# Side-chain requirements for a minibinder against a PqqD family protein

A binding site built largely from β-strands poses a mixed chemical problem. Nonpolar side chains, which favor burial, lie beside charged groups and backbone amides, which are costly to remove from water unless they find new partners. The site considered here belongs to a PqqD family protein from the FCB group of bacteria, and its partner is a 90-residue minibinder. All structures and effects on binding are computed, not measured.

Target sequence: MQEIIFRRDPGMVFREIAGETILVPISRNADETDSIFVLNETGARFWNSIDGVRSIYEIAVTFVEEFQVDIDTVLADLEEYAEELLAAGAIHRVLEAEGSPGN

Starting binder sequence: MKKLSKKELKKILSKFIKKALELAKKIFKKHPDYAKIFVEIVEEAYEEYGEEIASKTAKLLLAYLISKNFKPIYEELKKYLGNVKIEYIN

Modelled complex:
Amino acid sequence: MQEIIFRRDPGMVFREIAGETILVPISRNADETDSIFVLNETGARFWNSIDGVRSIYEIAVTFVEEFQVDIDTVLADLEEYAEELLAAGAIHRVLEAEGSPGN
Amino acid sequence: MKKLSKKELKKILSKFIKKALELAKKIFKKHPDYAKIFVEIVEEAYEEYGEEIASKTAKLLLAYLISKNFKPIYEELKKYLGNVKIEYIN
Repeated sequence: MQEIIFRRDPGMVFREIAGETILVPISRNADETDSIFVLNETGARFWNSIDGVRSIYEIAVTFVEEFQVDIDTVLADLEEYAEELLAAGAIHRVLEAEGSPGN
Repeated sequence: MKKLSKKELKKILSKFIKKALELAKKIFKKHPDYAKIFVEIVEEAYEEYGEEIASKTAKLLLAYLISKNFKPIYEELKKYLGNVKIEYIN
């Protein structure tokens, strides 16, 4: 996972409201049930760092620099968070050879 | 760009049951900042995906706000809002 690049799902809107940070779905997916996802502080910072360009490792380095924690601990935490966001459909993998037309 | 008029916003909200609309009025009177954020999100959904999606987004976001402001009433309200969920990612 360390070299994986993520992108945000364009159908998720990030807002701070009622003392919390939330992701609100605004698109129609195949799923008939929609959820609002509430992020913790780490998750909100991770979300804001996801840019479709930096790998999860590169993002983790920024956490190490800011919080003075070891890289292995940060990577484990961010990888677990990424798995949750993937399962929620909130982020997607950007594959090097995805075969996209080149937008 | 696209802006929801007050008339269009009321049309979207009229698709809720009367009880949800009453609670929305109470929440937004007490918290005008929530109203601003609510409208911004619903306008984005309307602009990008149209009225049906905007109505769904409004329902989800209102359920969230009701859960934060009127917990006992939120549990009763779920019967009228269908399968809305609030999930904490930790």

In the starting model, the binder's third and fourth helices lie across the target's strands and adjoining loops, while its C-terminal strand pairs with the target strand running from Ser35 to Leu39. Each round mutates the binder and compares the result with the template, the best design up to that point.

## Round 1: Tyr34→Met

If Tyr34→Met is introduced, the predicted verdict for binding is essentially no change. Tyr34, in the binder's third helix, rests against Ile17 and Ala18 of the target, and methionine reaches the same residues. A flexible nonpolar chain apparently serves this patch about as well as the ring, and the template keeps its tyrosine.

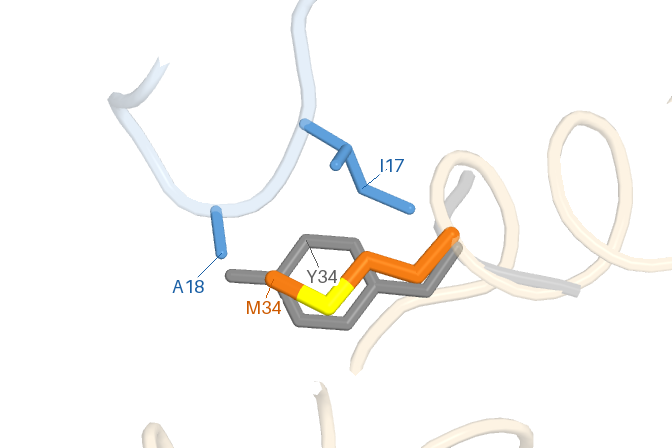
Tyr34→Met beside target Ile17 and Ala18, with the old side chain in gray, the new one in orange and the target's residues in blue. Here and below, any dashes link polar atoms that lie close in one sampled model; the description keeps to bonds found in a majority of the models.

## Round 2: Tyr64→Ile

The Tyr64→Ile variant is predicted to be a far weaker binder than the template. From the fourth helix, Tyr64 lies against the target's Ile22 and Ile36 and hydrogen-bonds to its Glu20. The variant cannot be placed reliably on the target, so its contacts are unknown. Isoleucine is nonpolar but shorter and lacks a hydroxyl, which suggests that hydrophobicity alone is insufficient here.

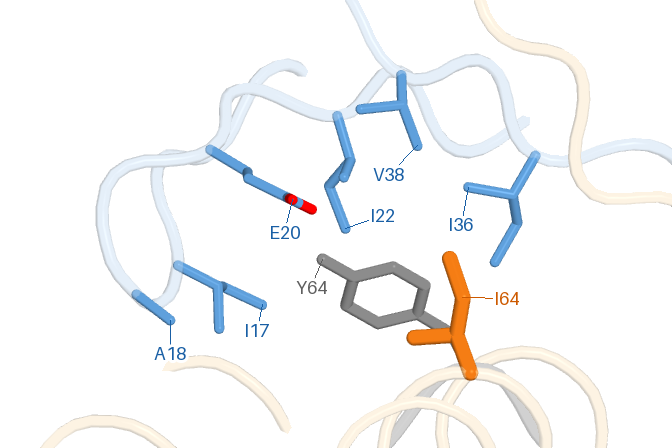
Tyr64→Ile among target Glu20, Ile22 and Ile36.

## Round 3: Lys68→Asp

Given Lys68→Asp, modelled binding drops sharply. Lys68, further along the fourth helix, touches the target's Ala18 and forms a salt bridge with its Glu20. Aspartate instead brings a negative charge close to that carboxylate. Binder Tyr88 also stops packing against Glu20, although Tyr64 gains contact with target Ile17. The replacement of attraction by repulsion is the likely cause.

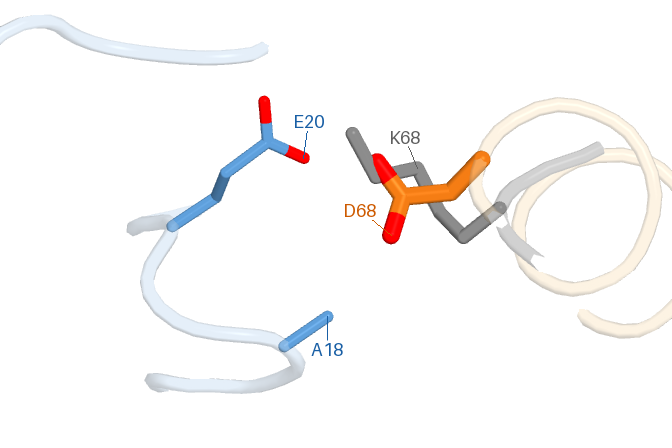
Lys68→Asp next to target Ala18 and Glu20.

## Round 4: Tyr64→Glu

With Tyr64→Glu, the binder is expected to rank far below the template. No dependable bound arrangement emerges. Glutamate would probably be doubly unsuitable, placing a charge against the target's Ile22 and Ile36 and offering a second carboxylate to Glu20, where tyrosine supplies a hydrogen-bond donor.

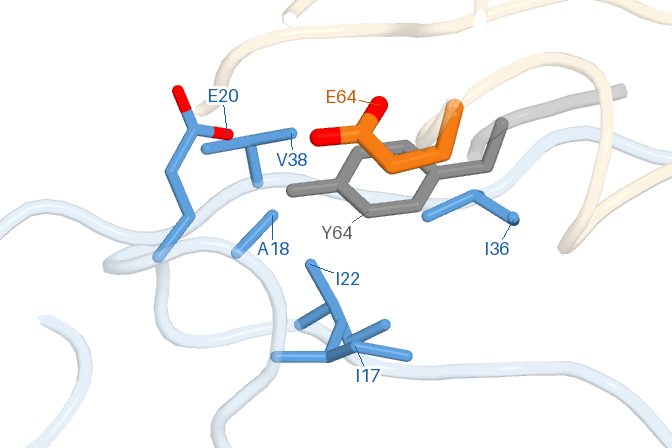
Tyr64→Glu with target Glu20, Ile22 and Ile36.

## Round 5: Tyr34→Phe

For Tyr34→Phe, the computed call is worse. Phenylalanine retains the contacts with target Ile17 and Ala18, so these do not explain the decline. Nor is the missing hydroxyl a sufficient account, since methionine also lacks it and is tolerated. Tyr34 stays.

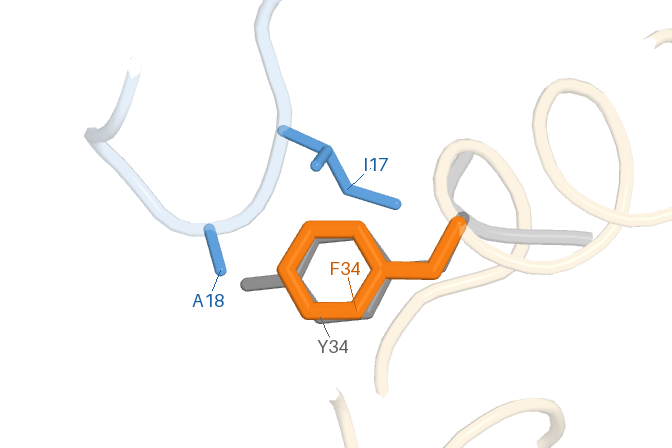
Tyr34→Phe against target Ile17 and Ala18.

## Round 6: Glu44→Tyr

The predicted effect of Glu44→Tyr on binding is neutral. Glu44, in the third helix, forms a salt bridge with the target's Arg15 and touches its Ile26. Tyrosine gives up the salt bridge, keeps Ile26 and reaches Val13. Elsewhere, binder Ile41 also meets Val13, binder Lys56 engages target Asn29 and Ala30, and binder Thr57 loses its hydrogen bond to the backbone of target Pro25. The gains and losses may roughly cancel, and the mutation is not adopted.

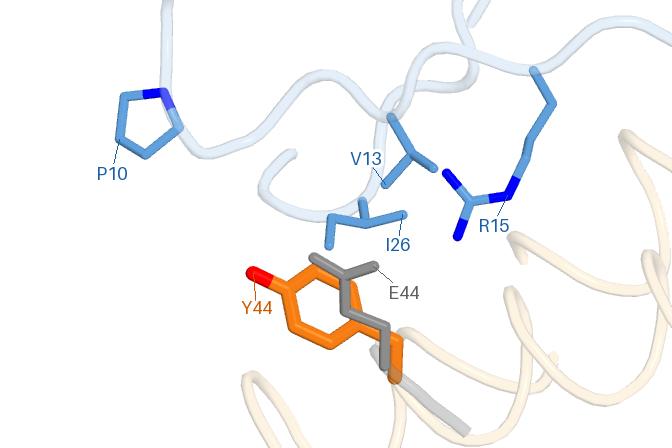
Glu44→Tyr near target Val13, Arg15 and Ile26.

## Round 7: Tyr64→Arg

If Tyr64→Arg is introduced, the predicted verdict is severe impairment. Arginine could in principle pair with the target's Glu20, yet this variant has no trustworthy modelled position on the target. Taken with isoleucine and glutamate, it suggests that the site needs tyrosine's combination of a broad ring against target Ile22 and Ile36 and a donor directed at Glu20.

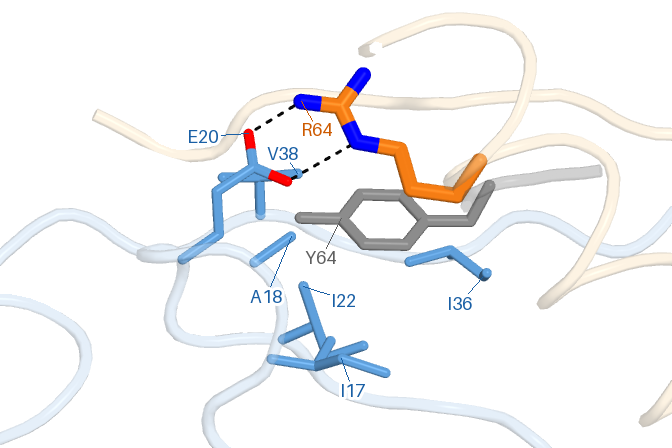
Tyr64→Arg amid target Glu20, Ile22 and Ile36.

## Round 8: Leu61→Ile

The Leu61→Ile variant is predicted to bind more strongly than the template. Leu61, in the fourth helix, only grazes the target's Ile22, Val24 and Ile36, whereas isoleucine settles against Val24. Nearby, binder Ile41 gains contact with target Val13, and Tyr64 with target Ile17. Moving the branch point closer to the backbone preserves size and hydrophobicity and probably improves the fit to this nonpolar surface. The variant becomes the template.

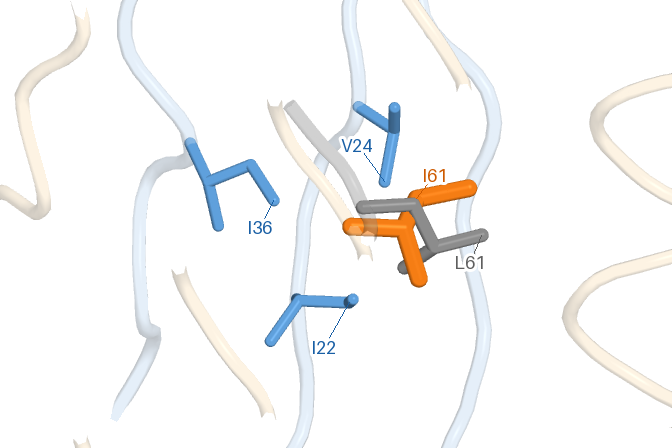
Leu61→Ile facing target Ile22, Val24 and Ile36.

## Round 9: Glu87→Lys

Given Glu87→Lys, computed binding stays level. Glu87 lies in the binder's strand, where its backbone pairs with target Ile36 and Val38. Lysine preserves that pairing and the packing against target Ser35 and Phe37, but loses the hydrogen bond to Ser35, and binder Tyr64 loses contact with Ile17. Tolerance of a charge reversal suggests that this position contributes mainly through its backbone. The template is unchanged.

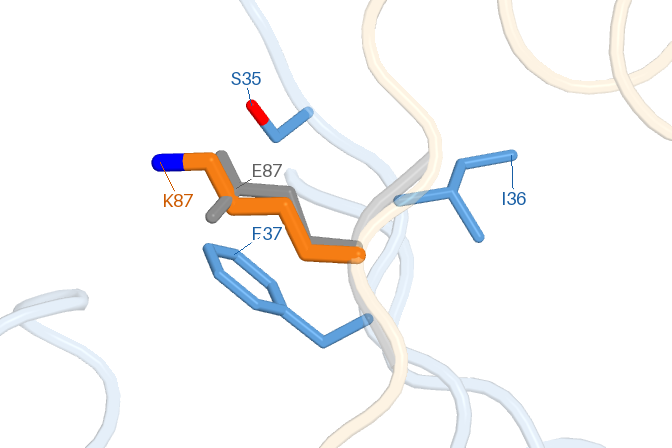
Glu87→Lys alongside target Ser35, Ile36 and Phe37.

## Round 10: Tyr64→Glu

With Tyr64→Glu, now in the Ile61 background, the binder is again predicted to rank far below the template. Here Tyr64 contacts the target's Ile17, Ile22, Ile36 and Val38 as well as bonding to Glu20. The glutamate variant once more yields no credible complex, consistent with a carboxylate being ill suited to these nonpolar and acidic surroundings.

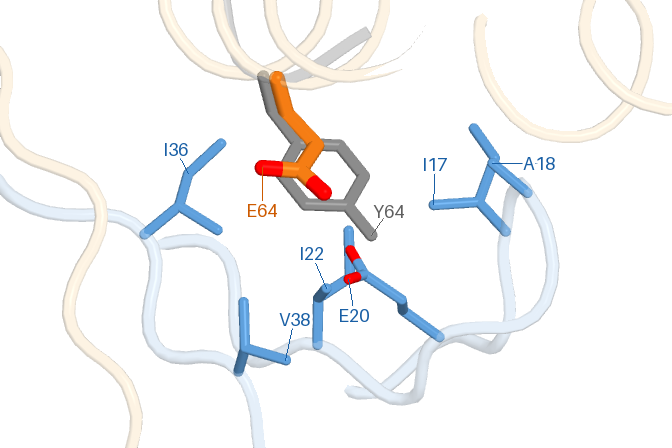
Tyr64→Glu surrounded by target Ile17, Glu20, Ile22, Ile36 and Val38.

## Round 11: Thr57→Gln and Ile73→Leu

For Thr57→Gln with Ile73→Leu, the computed call is worse. Gln57, in the fourth helix, keeps threonine's hydrogen bond to the backbone of target Pro25 and adds contact with Val24. Position 73, in the fifth helix, has no persistent target contact with either residue. Binder Leu60, Lys68 and Ile86 gain contacts, but in the third helix Ile37 loses target Arg15, and Ile41 loses Val13 and Val24. The longer glutamine may displace that helix, although the two mutations cannot be separated. Neither is kept.

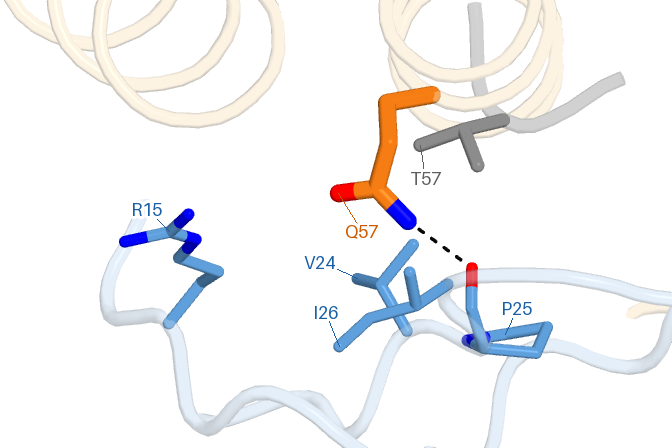
Thr57→Gln near target Arg15, Val24, Pro25 and Ile26.

## Round 12: Leu60→Lys and Glu87→Lys

The predicted effect of Leu60→Lys with Glu87→Lys is positive. Leu60, in the fourth helix, lies against target Pro25, Asp34, Ser35 and Ile36. Lysine packs along Thr33 to Ile36 and hydrogen-bonds to the backbone of Pro25, Thr33 and Ser35. Lys87 maintains the strand pairing and the Phe37 contact while releasing Ser35. Binder Thr57 loses its bond to Pro25, and binder Ile53 and Ile61 lose contact with Ser27 and Val24, respectively.

Because Glu87→Lys alone is neutral on the same template, Lys60 is the likelier source of the gain, though it is not tested alone. Its hydrocarbon stem can pack much as leucine does, while its ammonium group can satisfy backbone carbonyls. Both mutations enter the template.

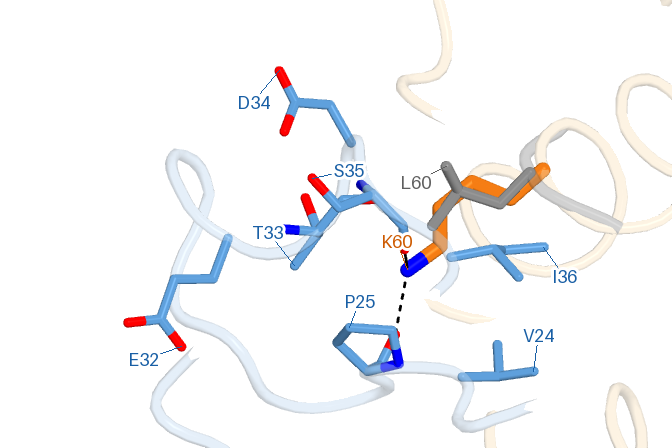
Leu60→Lys among target Pro25, Thr33, Asp34, Ser35 and Ile36.

## Round 13: Tyr88→Ile

If Tyr88→Ile is introduced, the expected verdict for binding is substantial impairment. Tyr88 projects from the binder's strand to lie against target Val38 and Glu20, hydrogen-bonding to the latter. Isoleucine loses Glu20 and scarcely reaches Val38. Although β-branched residues suit strands, this position appears to need tyrosine's reach and polar tip, and the template retains it.

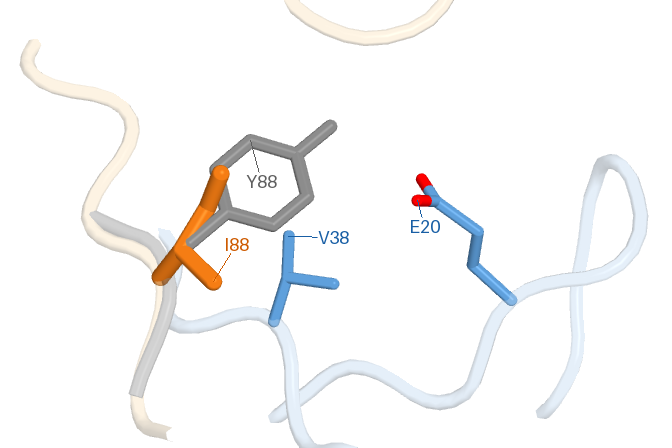
Tyr88→Ile beside target Glu20 and Val38.

## Round 14: Tyr34→Ile and Leu65→Met

The variant carrying Tyr34→Ile and Leu65→Met is predicted to be a much weaker binder than the template. Ile34 keeps target Ile17 but loses Ala18, and Met65, in the fourth helix, fails to sustain leucine's contact with Ile17. Binder Lys68 and Tyr88 also cease packing against target Glu20. The hold on this whole region seems to loosen, but neither mutation can be singled out, and both are discarded.

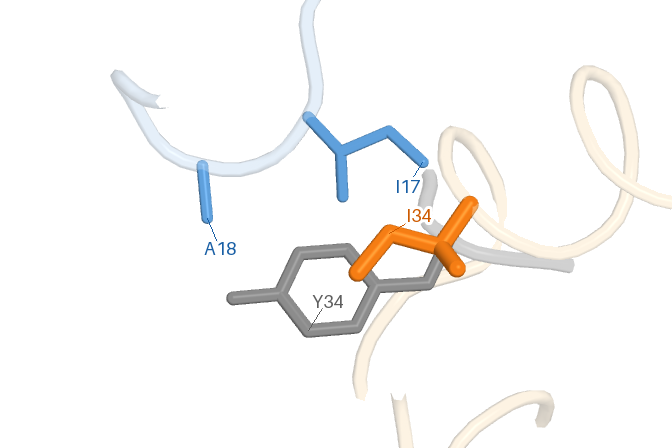
Tyr34→Ile next to target Ile17 and Ala18.

## Round 15: Lys68→His and Asn90→Trp

Given Lys68→His and Asn90→Trp, predicted binding falls steeply. Histidine, shorter and mostly uncharged, touches target Ala18 but forfeits the salt bridge to Glu20, and binder Tyr88 again loses its packing there. At the binder's C-terminus, tryptophan lies against target Asn40 in place of a backbone hydrogen bond to it. The loss at Glu20 echoes Lys68→Asp, although the tryptophan may also contribute. Neither mutation is retained.

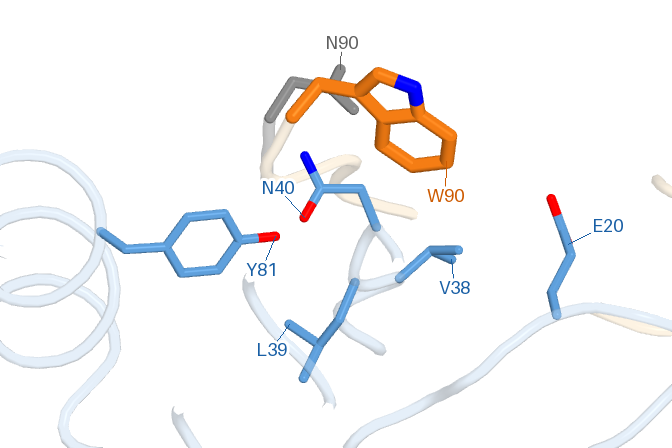
Asn90→Trp near target Val38, Leu39, Asn40 and Tyr81.

## Round 16: Thr57→Ser and Lys87→Gln

With Thr57→Ser and Lys87→Gln, the binder is expected to rank alongside the template. Thr57 now only brushes the target around Pro25 and Ile26, as does serine. Gln87 preserves the strand pairing and Phe37 contact and restores a hydrogen bond to target Ser35. Binder Ile86 gains contact with target Ile36, while Lys60 loses Thr33 and its bond to the Ser35 backbone. These changes may offset one another, and the template stands.

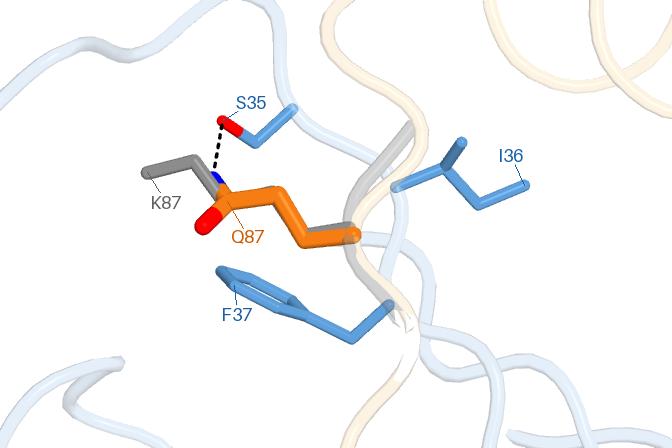
Lys87→Gln along target Ser35, Ile36 and Phe37.

## Round 17: Ile37→Thr

For Ile37→Thr, the computed call is no appreciable difference. Both side chains extend from the third helix to touch the target's Arg15 and Ile17. Target Ile36 meanwhile exchanges contact with binder Lys60 for contact with Ile86. Threonine shares isoleucine's β-branch, and its hydroxyl is plausibly acceptable beside a charged residue. The template keeps Ile37.

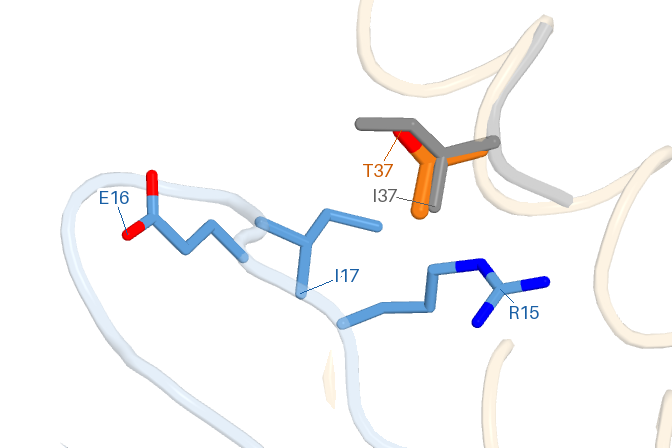
Ile37→Thr against target Arg15 and Ile17.

## Round 18: Val84→Tyr and Ile86→Tyr

The predicted effect of Val84→Tyr with Ile86→Tyr is strongly negative. Val84, in the loop before the binder's strand, only skims target Asp34, and its replacement makes no lasting contact. Within the strand, Tyr86 packs against target Ile36, which isoleucine hardly touches. Binder Lys60 loses Thr33 and its bond to the Ser35 backbone, but the same losses accompany a neutral outcome in round 16 and so do not explain this one. The added bulk may disturb the binder's own packing, and the pair is not adopted.

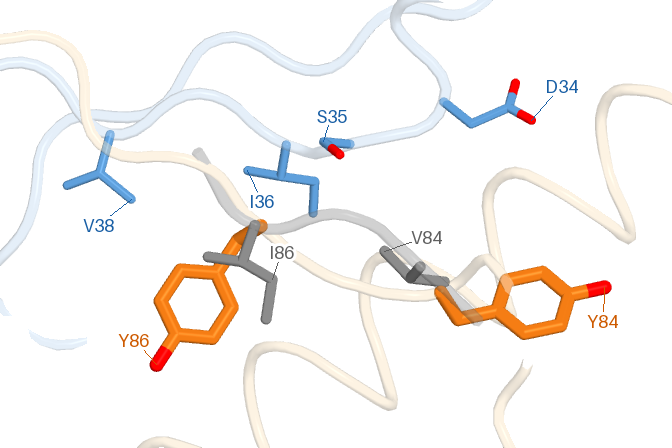
Val84→Tyr and Ile86→Tyr near target Asp34, Ser35, Ile36 and Val38.

## The final design

The best design is the template from round 12, carrying Leu60→Lys, Leu61→Ile and Glu87→Lys. It is predicted to bind far better than the starting design, and its interface is modelled with confidence.

Final binder sequence: MKKLSKKELKKILSKFIKKALELAKKIFKKHPDYAKIFVEIVEEAYEEYGEEIASKTAKKILAYLISKNFKPIYEELKKYLGNVKIKYIN

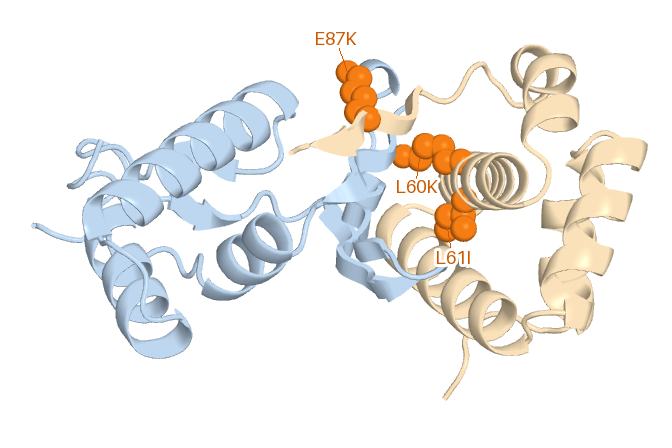
The final complex, with the target in pale blue, the binder in pale orange and the side chains that differ from the start as orange spheres.

## What the target asks of a binder

The predictions favor, above all, a binder that surrounds the target's Glu20 with complementary side chains: tyrosines at 64 and 88, which combine nonpolar packing with hydrogen bonding, and lysine at 68, which supplies the opposite charge. They also favor lysine at 60, where it reaches the target's backbone at Pro25, Thr33 and Ser35, and isoleucine over leucine at 61, although its contact with Val24 does not persist in the final model.

The rest of the modelled interface rests on nonpolar cover and strand pairing. Binder Tyr34, Ile37 and Leu65 cover target Ile17, Ile41 meets Val13 and Val24, and Ala45, Tyr49 and Ile53 enclose Ile26. Binder residues 85 to 89 extend the target's sheet, with Ile89 against its Phe37, Leu39 and Tyr81. There is latitude for methionine at 34, threonine at 37, tyrosine at 44, and glutamate, lysine or glutamine at 87.

The predictions disfavor acidic residues facing Glu20, every tested replacement of Tyr64 or Tyr88, and phenylalanine at 34. They also disfavor the pairs Gln57 with Leu73, Ile34 with Met65, His68 with Trp90, and Tyr84 with Tyr86, though the share of each member remains unresolved.